# Fitting a nanobody to the loops of an actinomycete protein

Protein loops pose a mixed chemical problem: exposed backbone groups, which need hydrogen-bond partners once water is displaced, lie beside nonpolar side chains that favor close packing. Loops form most of this site on the target, an endonuclease/exonuclease/phosphatase family protein from Actinomycetes. All structures and outcomes here are computed, and none has been confirmed by experiment.

Target sequence: MWIVAGAGFLFAPNGIPHQVSGQQHSTVTEGNLTVVTFNTGSMLTASDFQQLVSTWDPDIIVLPETSGYELREAIETSKYDGQLFETRNDGLPNTYTGQIAPTSVVVNKRLGAAHFTRGPATSFGTVAIEFDDARLPVILGLHTAPPLPRLMNQWRDDINRVVEFGNSIQKPLIIAGDFNATLRHGPLATRGRLIDSQELCSTTPTGTWPAGAPNLLRSPIDHIFVTQGITAHSCQVQQIGYSDHLAYKTQVAVQ

Starting nanobody: EVQLVESGGGLVQPGGSLRLSCAASGFTFSWFQMSWVRQAPGKGLEWIGRINYRGRAKYNPSLQSLVTISRDNSKNTLYLQMNSLRAEDTATYYCARVFSSPGLFDYWGQGTTVTVSS

A model of the two together, with the target as the first chain:
Amino acid sequence: MWIVAGAGFLFAPNGIPHQVSGQQHSTVTEGNLTVVTFNTGSMLTASDFQQLVSTWDPDIIVLPETSGYELREAIETSKYDGQLFETRNDGLPNTYTGQIAPTSVVVNKRLGAAHFTRGPATSFGTVAIEFDDARLPVILGLHTAPPLPRLMNQWRDDINRVVEFGNSIQKPLIIAGDFNATLRHGPLATRGRLIDSQELCSTTPTGTWPAGAPNLLRSPIDHIFVTQGITAHSCQVQQIGYSDHLAYKTQVAVQ
Amino acid sequence: EVQLVESGGGLVQPGGSLRLSCAASGFTFSWFQMSWVRQAPGKGLEWIGRINYRGRAKYNPSLQSLVTISRDNSKNTLYLQMNSLRAEDTATYYCARVFSSPGLFDYWGQGTTVTVSS
Repeated sequence: MWIVAGAGFLFAPNGIPHQVSGQQHSTVTEGNLTVVTFNTGSMLTASDFQQLVSTWDPDIIVLPETSGYELREAIETSKYDGQLFETRNDGLPNTYTGQIAPTSVVVNKRLGAAHFTRGPATSFGTVAIEFDDARLPVILGLHTAPPLPRLMNQWRDDINRVVEFGNSIQKPLIIAGDFNATLRHGPLATRGRLIDSQELCSTTPTGTWPAGAPNLLRSPIDHIFVTQGITAHSCQVQQIGYSDHLAYKTQVAVQ
Repeated sequence: EVQLVESGGGLVQPGGSLRLSCAASGFTFSWFQMSWVRQAPGKGLEWIGRINYRGRAKYNPSLQSLVTISRDNSKNTLYLQMNSLRAEDTATYYCARVFSSPGLFDYWGQGTTVTVSS
């Protein structure tokens, strides 16, 4: 069985170039948050996590294909003061049997208390959280089904449900994770109120996958979307450890 | 286009060793994570392990002591070393290119058959 999925993604750059806004120091001030998305490919080590947190000191980290088991030791070793949430798919099998790994979200406790809230129903599950501090946005972390022939319907449905969720929520919202889609793919072309953070930051589209490819040939399939009233700047990608995805960081301010 | 061709299968005695190869063409091999999967006669697919583009491997825990996955990016070749083979290791062995997730593959080889028989 042959599936031709990767070639189109590798050569379909998206977005309009934007000037990268500046090298502002990341601090938690009046809604200024550092947000990272990083699909670890279930290969995260404590050293990788240390690199991520030392490089960006993030407030919110969304980690597709990363279990709580992988993260607990890494968080302890790094002394990153994080609260861990993972997809609530009870009975999810071990990733070593070829099943889809969960998505995790780690938030720094300096943001105050955070709790699960209702998110959209998608093929691989989501993590939706709210903060007790009403000035902070709702966070949705996700990993969509990929655009393989046998999963095309799930892929479209996942993205459509995420976009519909974003349009239905009136609160400020950040959606981050692995969408398996560029902005030019049909499901993401009609995004409603969702704004891609890279479009707010970059003068050149910056791909995240595959990490082994030269920058110009990477596909931007990992996204941090924001809703109206949230600005973004200081967007960067970083190779961390051995994942076939780059980590993607932005700094956001809630108005 | 993308092709994955397994080789090195055959008849082997119990307790023996065998190294399978997978020749890759039609894509930049060094960019992609690769996997080995097997299917015993009349059984479902069993994941053996995967190896990322920089050579870090993860294994099915039930097979971890018996197999080693490696790759040579200069030769566009993926390898599976198997040791201490048993009759239950009789299967068709496939290499596959990983798409985004460890359990999802976009291209498969035709397979090579290993028979472990006394």

Numbering is sequential along each chain and follows no antibody scheme. The starting nanobody is the first running best.

## W31F

What happens when the binder's Trp31, in CDR1, becomes phenylalanine?

Result: Predicted binding is weaker, so Trp31 stays. Both rings lie against the target's Gly212, Ala213, Pro214 and Leu217, but only tryptophan reaches Pro210 and hydrogen-bonds to the Gly212 backbone. Phenylalanine's smaller ring and missing NH probably explain the loss.

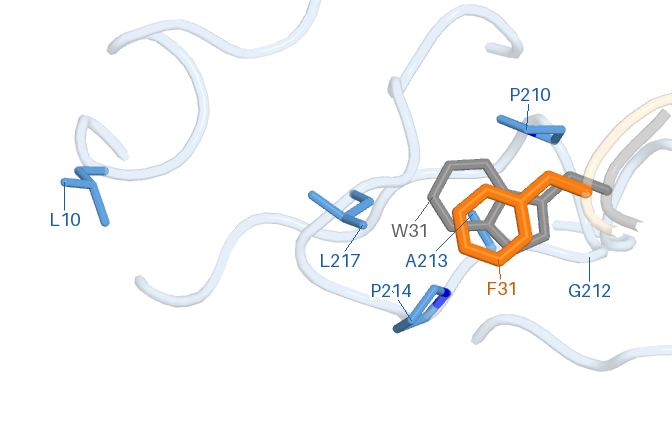
W31F, with the old side chain gray, the new one orange and target residues, including Pro210 and Gly212, blue. Only one of the repeated predictions is pictured each time, with dashes for its possible hydrogen bonds; the text goes by what most predictions agree on, which may be fewer bonds.

## N52S

How does serine fare in place of Asn52 in the binder's CDR2?

Result: The modelled interface improves, and N52S joins the running best. Serine still rests against the target's Met43 and Tyr242 but gives up a hydrogen bond to the Tyr242 backbone. Elsewhere, binder Lys58 gains a salt bridge with target Glu70, and binder Pro102 meets target Glu65. The smaller residue may let its surroundings settle more favorably.

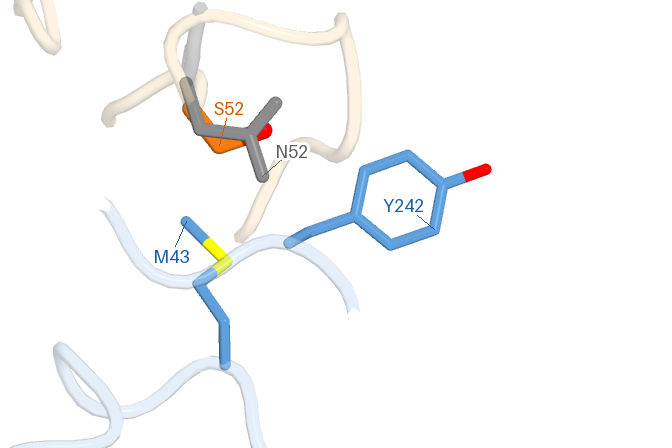
N52S beside target Met43 and Tyr242.

## F105K

What does lysine do in place of Phe105 in the binder's CDR3?

Result: Predicted binding is about the same, and Phe105 remains. Phenylalanine only grazes the target's Thr97 and Leu148, and lysine just brushes its Arg150, suggesting that this side chain contributes little.

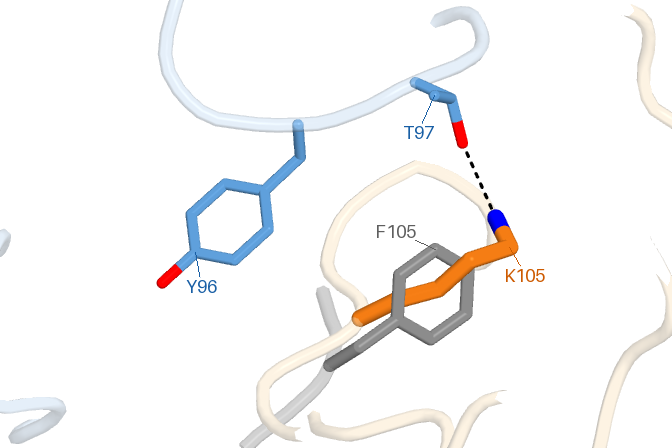
F105K with target Tyr96 and Thr97.

## F32L

What if the binder's Phe32, in CDR1, becomes leucine?

Result: The design is roughly level by the score and is not adopted. Leucine loses most of the ring's contact with target Trp209. Other contacts come and go, with binder Trp47 and Phe105 now meeting target Tyr96, so gains may offset losses.

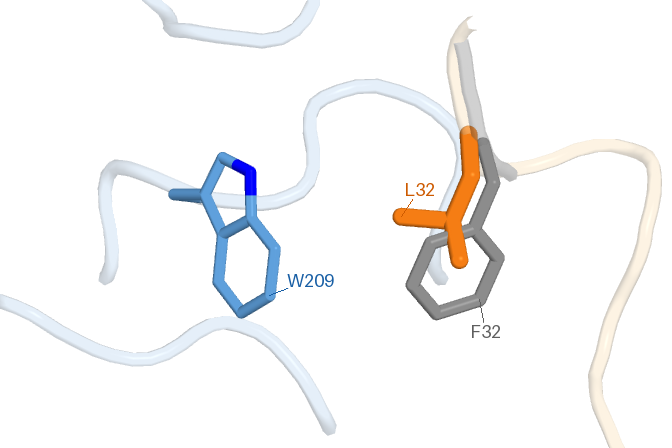
F32L next to target Trp209.

## R54N, F99V and G103P

How does the binder respond to R54N in CDR2 together with F99V and G103P in CDR3?

Result: Predicted binding is stronger, and all three mutations enter the running best. Asn54 preserves arginine's hydrogen bond to the target's Gly241 backbone and its contact with Tyr242. Val99 holds the target's Pro146 and Leu148 but releases Pro147. Pro103 lies along target Thr95 through Gln99, a stretch that glycine hardly reaches. Because they arrive together, no single mutation can take the credit.

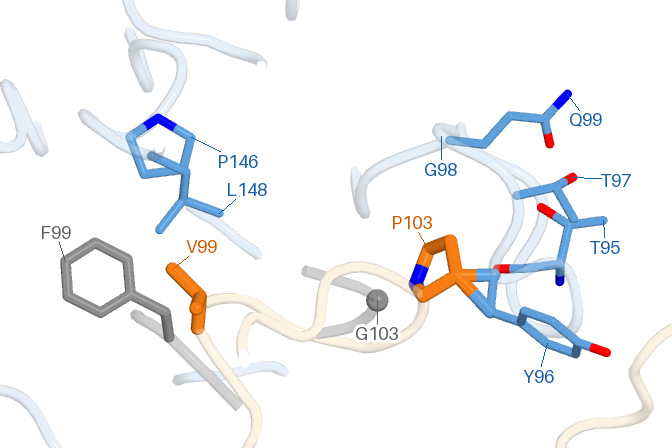
G103P and F99V with target Thr95 through Gln99, Pro146 and Leu148.

## N54M

What follows when methionine replaces the binder's Asn54 in CDR2?

Result: The modelled interface deteriorates, and Asn54 is kept. Methionine maintains contact with target Tyr242, but its side chain cannot donate a hydrogen bond to the target's Gly241 backbone. Arginine and asparagine both make that bond, so its loss is the likely cause.

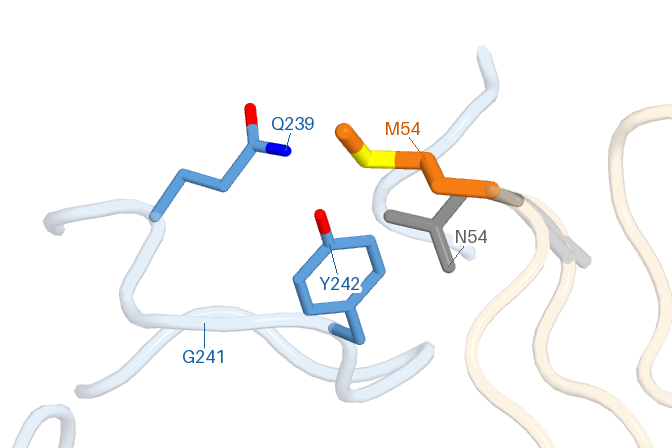
N54M near target Gln239, Gly241 and Tyr242.

## P103G

What happens if the binder's Pro103, in CDR3, returns to glycine?

Result: The reversal is predicted to strengthen binding, and this design becomes the running best, retaining Asn54 and Val99. Proline's broad packing gives way to a backbone-to-backbone hydrogen bond with target Gln99. Binder Ser101 gains a similar bond with target Ala101, and binder Pro102 now rests on target Gln99. Proline lacks a backbone NH and restricts the chain, so removing it plausibly lets these loops pair. A favorable group of mutations can thus include one that is better undone.

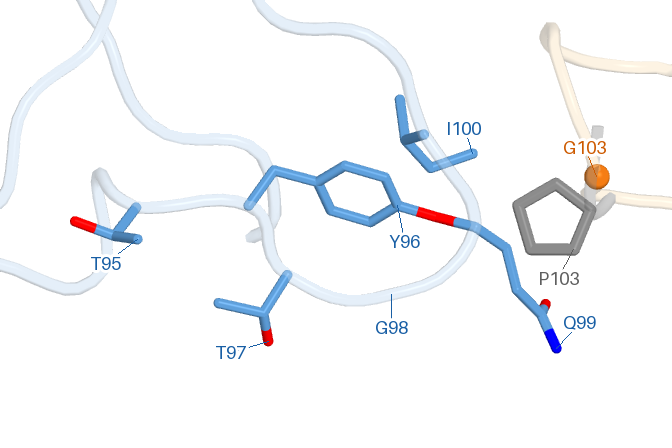
P103G alongside target Thr95 through Ile100.

## G103Q

How does glutamine compare with the binder's Gly103?

Result: Predicted binding hardly changes, so glycine stays. Glutamine keeps the backbone bond with target Gln99 and adds packing against that residue without evident benefit. The main chain appears to matter most here.

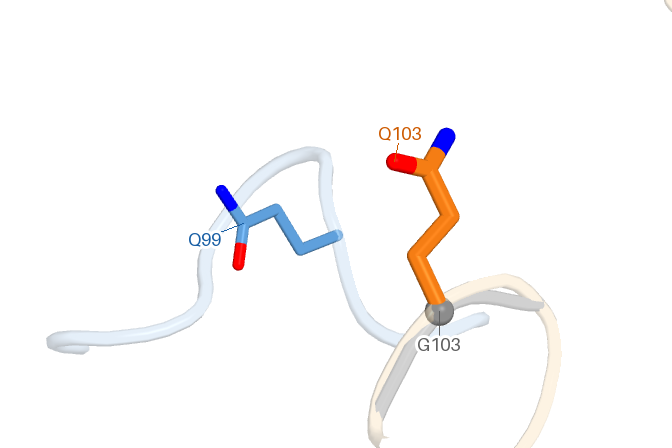
G103Q beside target Gln99.

## R56S

What is the effect of replacing Arg56, in the binder's CDR2, with serine?

Result: The design is inferior by the score, and Arg56 remains. Arginine lies against the target's Met43 and Tyr242 and hydrogen-bonds to the Met43 backbone, whereas serine reaches only Tyr242. Binder Asn54 also loses its bond to target Gly241, and binder Lys58 its links to target Ser42 and Glu70. A long side chain may help seat this whole stretch.

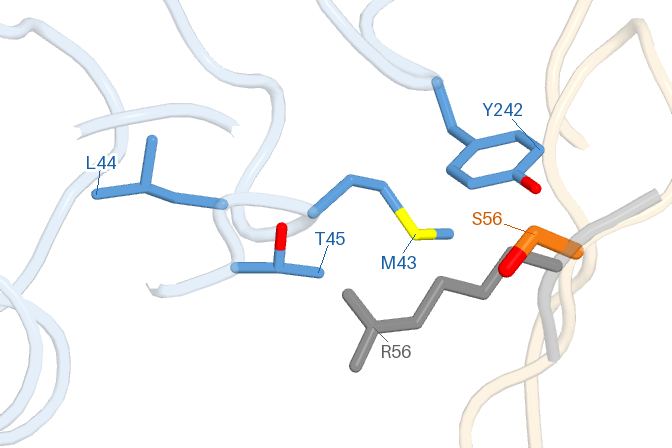
R56S with target Met43, Leu44, Thr45 and Tyr242.

## R50L, N54W and V99L

What comes of combining R50L and N54W in the binder's CDR2 with V99L in CDR3?

Result: Together they are predicted to weaken binding, and none is kept. Leu50 still touches target Met43 but lacks arginine's hydrogen bonds to target Gly41 and Ser42. Trp54 meets target Tyr242 without bonding to Gly241, while Leu99 keeps valine's partners. The lost CDR2 hydrogen bonds are a plausible cause, though no mutation is isolated.

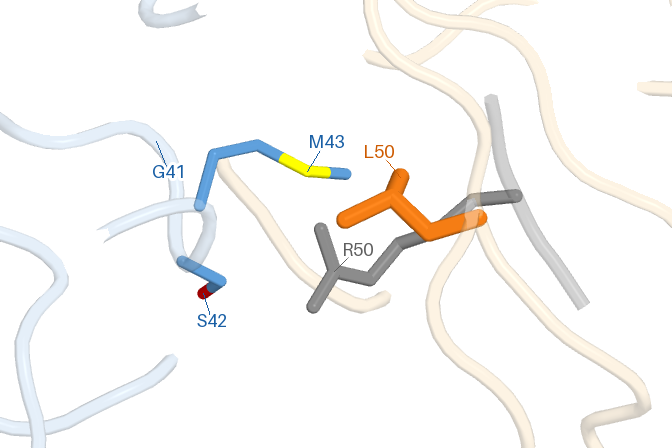
R50L near target Gly41, Ser42 and Met43.

## R50P, Y53H and D106G

How does the binder fare with R50P and Y53H in CDR2 plus D106G in CDR3?

Result: Predicted binding is far weaker, leaving the running best unchanged. Pro50 loses the bonds to target Gly41 and Ser42 and only skims Met43. His53 retains target Gly212 but lacks tyrosine's contacts with Ala211, Ser243 and Asp244 and its hydrogen bond to Gln239. Gly106 nearly lets go of target Leu148. Several patches thin out at once, and their shares of the loss cannot be separated.

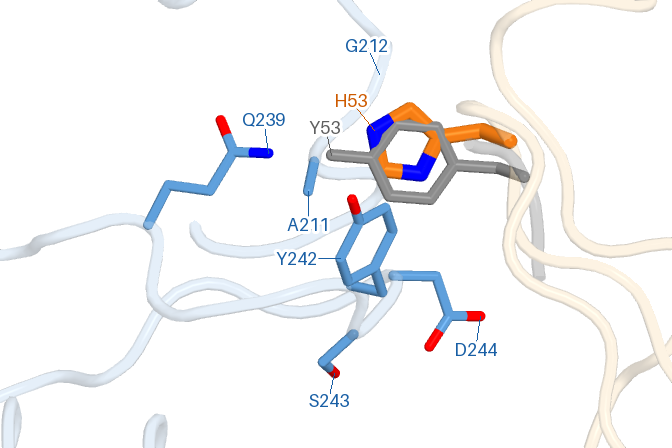
Y53H among target Ala211, Gly212, Gln239 and Tyr242 through Asp244.

## S100R

What if arginine takes the place of Ser100 in the binder's CDR3?

Result: The modelled interface deteriorates sharply, so Ser100 stays. Serine sits lightly among target residues including Glu65, Phe124 and His143. Arginine instead presses against the target's Pro147 and Trp209, and the nanobody shifts position. Binder Arg56 loses its bond to target Met43, and binder Val99 leaves target Pro146. There is probably too little room for arginine in the original arrangement, a reminder that sparse contact need not mean free space.

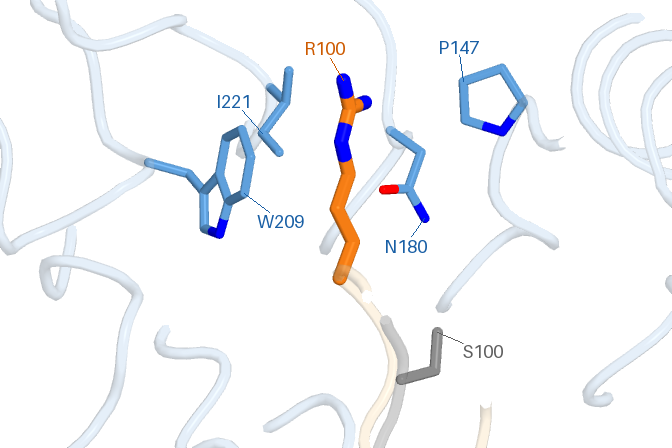
S100R, with the old binder laid onto the new pose, near target Pro147, Asn180, Trp209 and Ile221.

## G103A

What does alanine do in place of the binder's Gly103 in CDR3?

Result: The two designs are comparable by the score, and glycine is retained. Like glutamine, alanine preserves the backbone bond to target Gln99, consistent with a position that depends mainly on its backbone.

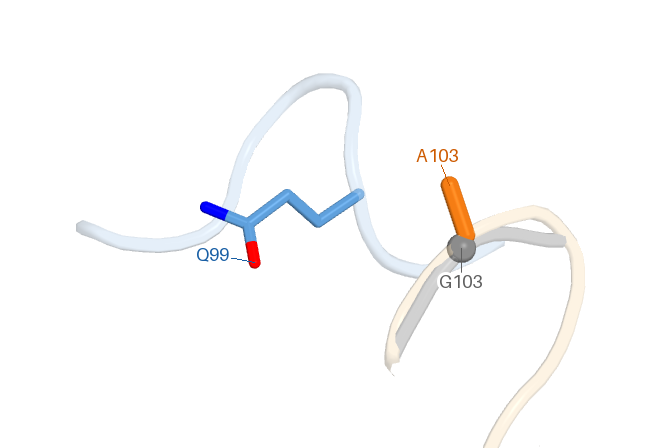
G103A next to target Gln99.

## P102A

What happens when Pro102, in the binder's CDR3, becomes alanine?

Result: The mutation is predicted to weaken binding and is dropped. Proline spans the target's Gln99, Ile100 and Ala101, while alanine meets only Ile100. Neighboring binder Ser101 gains a hydrogen bond to target Ser42 but loses those to the backbones of target Gly41 and Ala101. The ring may both supply packing surface and orient its neighbor.

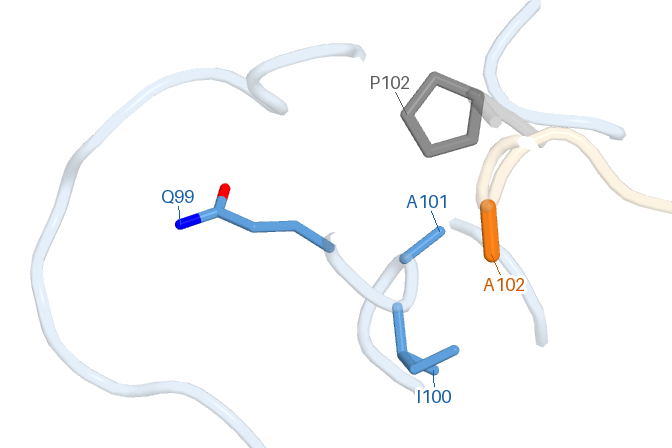
P102A beside target Gln99, Ile100 and Ala101.

## R56K

How does lysine compare with the binder's Arg56 in CDR2?

Result: Predicted binding is essentially unchanged, and Arg56 stays. Lysine loses the hydrogen bond to the target's Met43 backbone yet still lies against Met43 and Tyr242. Set beside the serine result, this suggests that length, perhaps with positive charge, matters more than that bond.

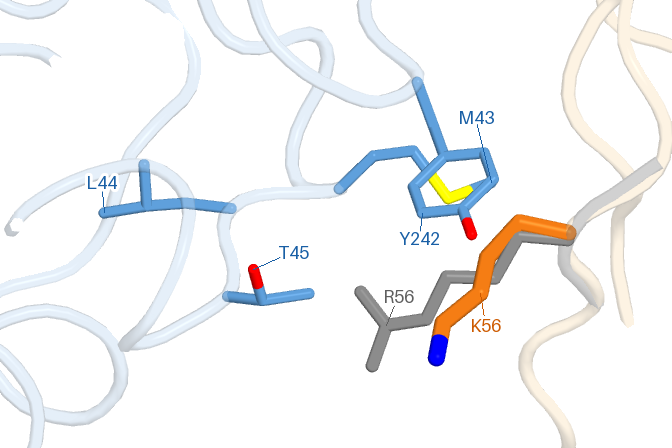
R56K with target Met43, Leu44, Thr45 and Tyr242.

## What does this target want from a binder?

The overall best design carries N52S, R54N and F99V. Its predicted binding is far stronger than the starting nanobody's, and its interface is modelled with confidence.

Final sequence: EVQLVESGGGLVQPGGSLRLSCAASGFTFSWFQMSWVRQAPGKGLEWIGRISYNGRAKYNPSLQSLVTISRDNSKNTLYLQMNSLRAEDTATYYCARVVSSPGLFDYWGQGTTVTVSS

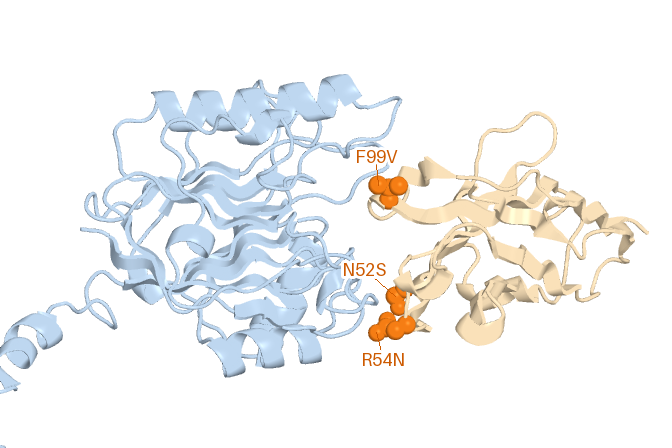
The final complex, with the target pale blue, the binder pale orange and the side chains changed by N52S, R54N and F99V as orange spheres.

The predictions favor a CDR2 that hydrogen-bonds to the target's exposed backbone, with binder Arg50 addressing Gly41 and Ser42 and binder Asn54 addressing Gly241. They also favor serine over asparagine at binder position 52 and a long, positive side chain at 56, both against target Met43 and Tyr242. Binder Tyr53 and Lys58 add polar links to target Gln239 and Glu70, although neither is tested alone.

In CDR1, tryptophan is preferred at 31, against the target loop around Gly212. In CDR3, the favored arrangement has a small residue at 100, proline at 102, and backbone bonds from Ser101 and position 103, where glycine, alanine and glutamine serve similarly. Nonpolar Val99 and Leu104 cover target Pro146, while binder positions 32 and 105 tolerate the replacements tried.

The predictions argue against trading CDR2 hydrogen-bond donors for nonpolar side chains, shortening position 56 to serine, crowding position 100 with arginine, or placing proline at 103.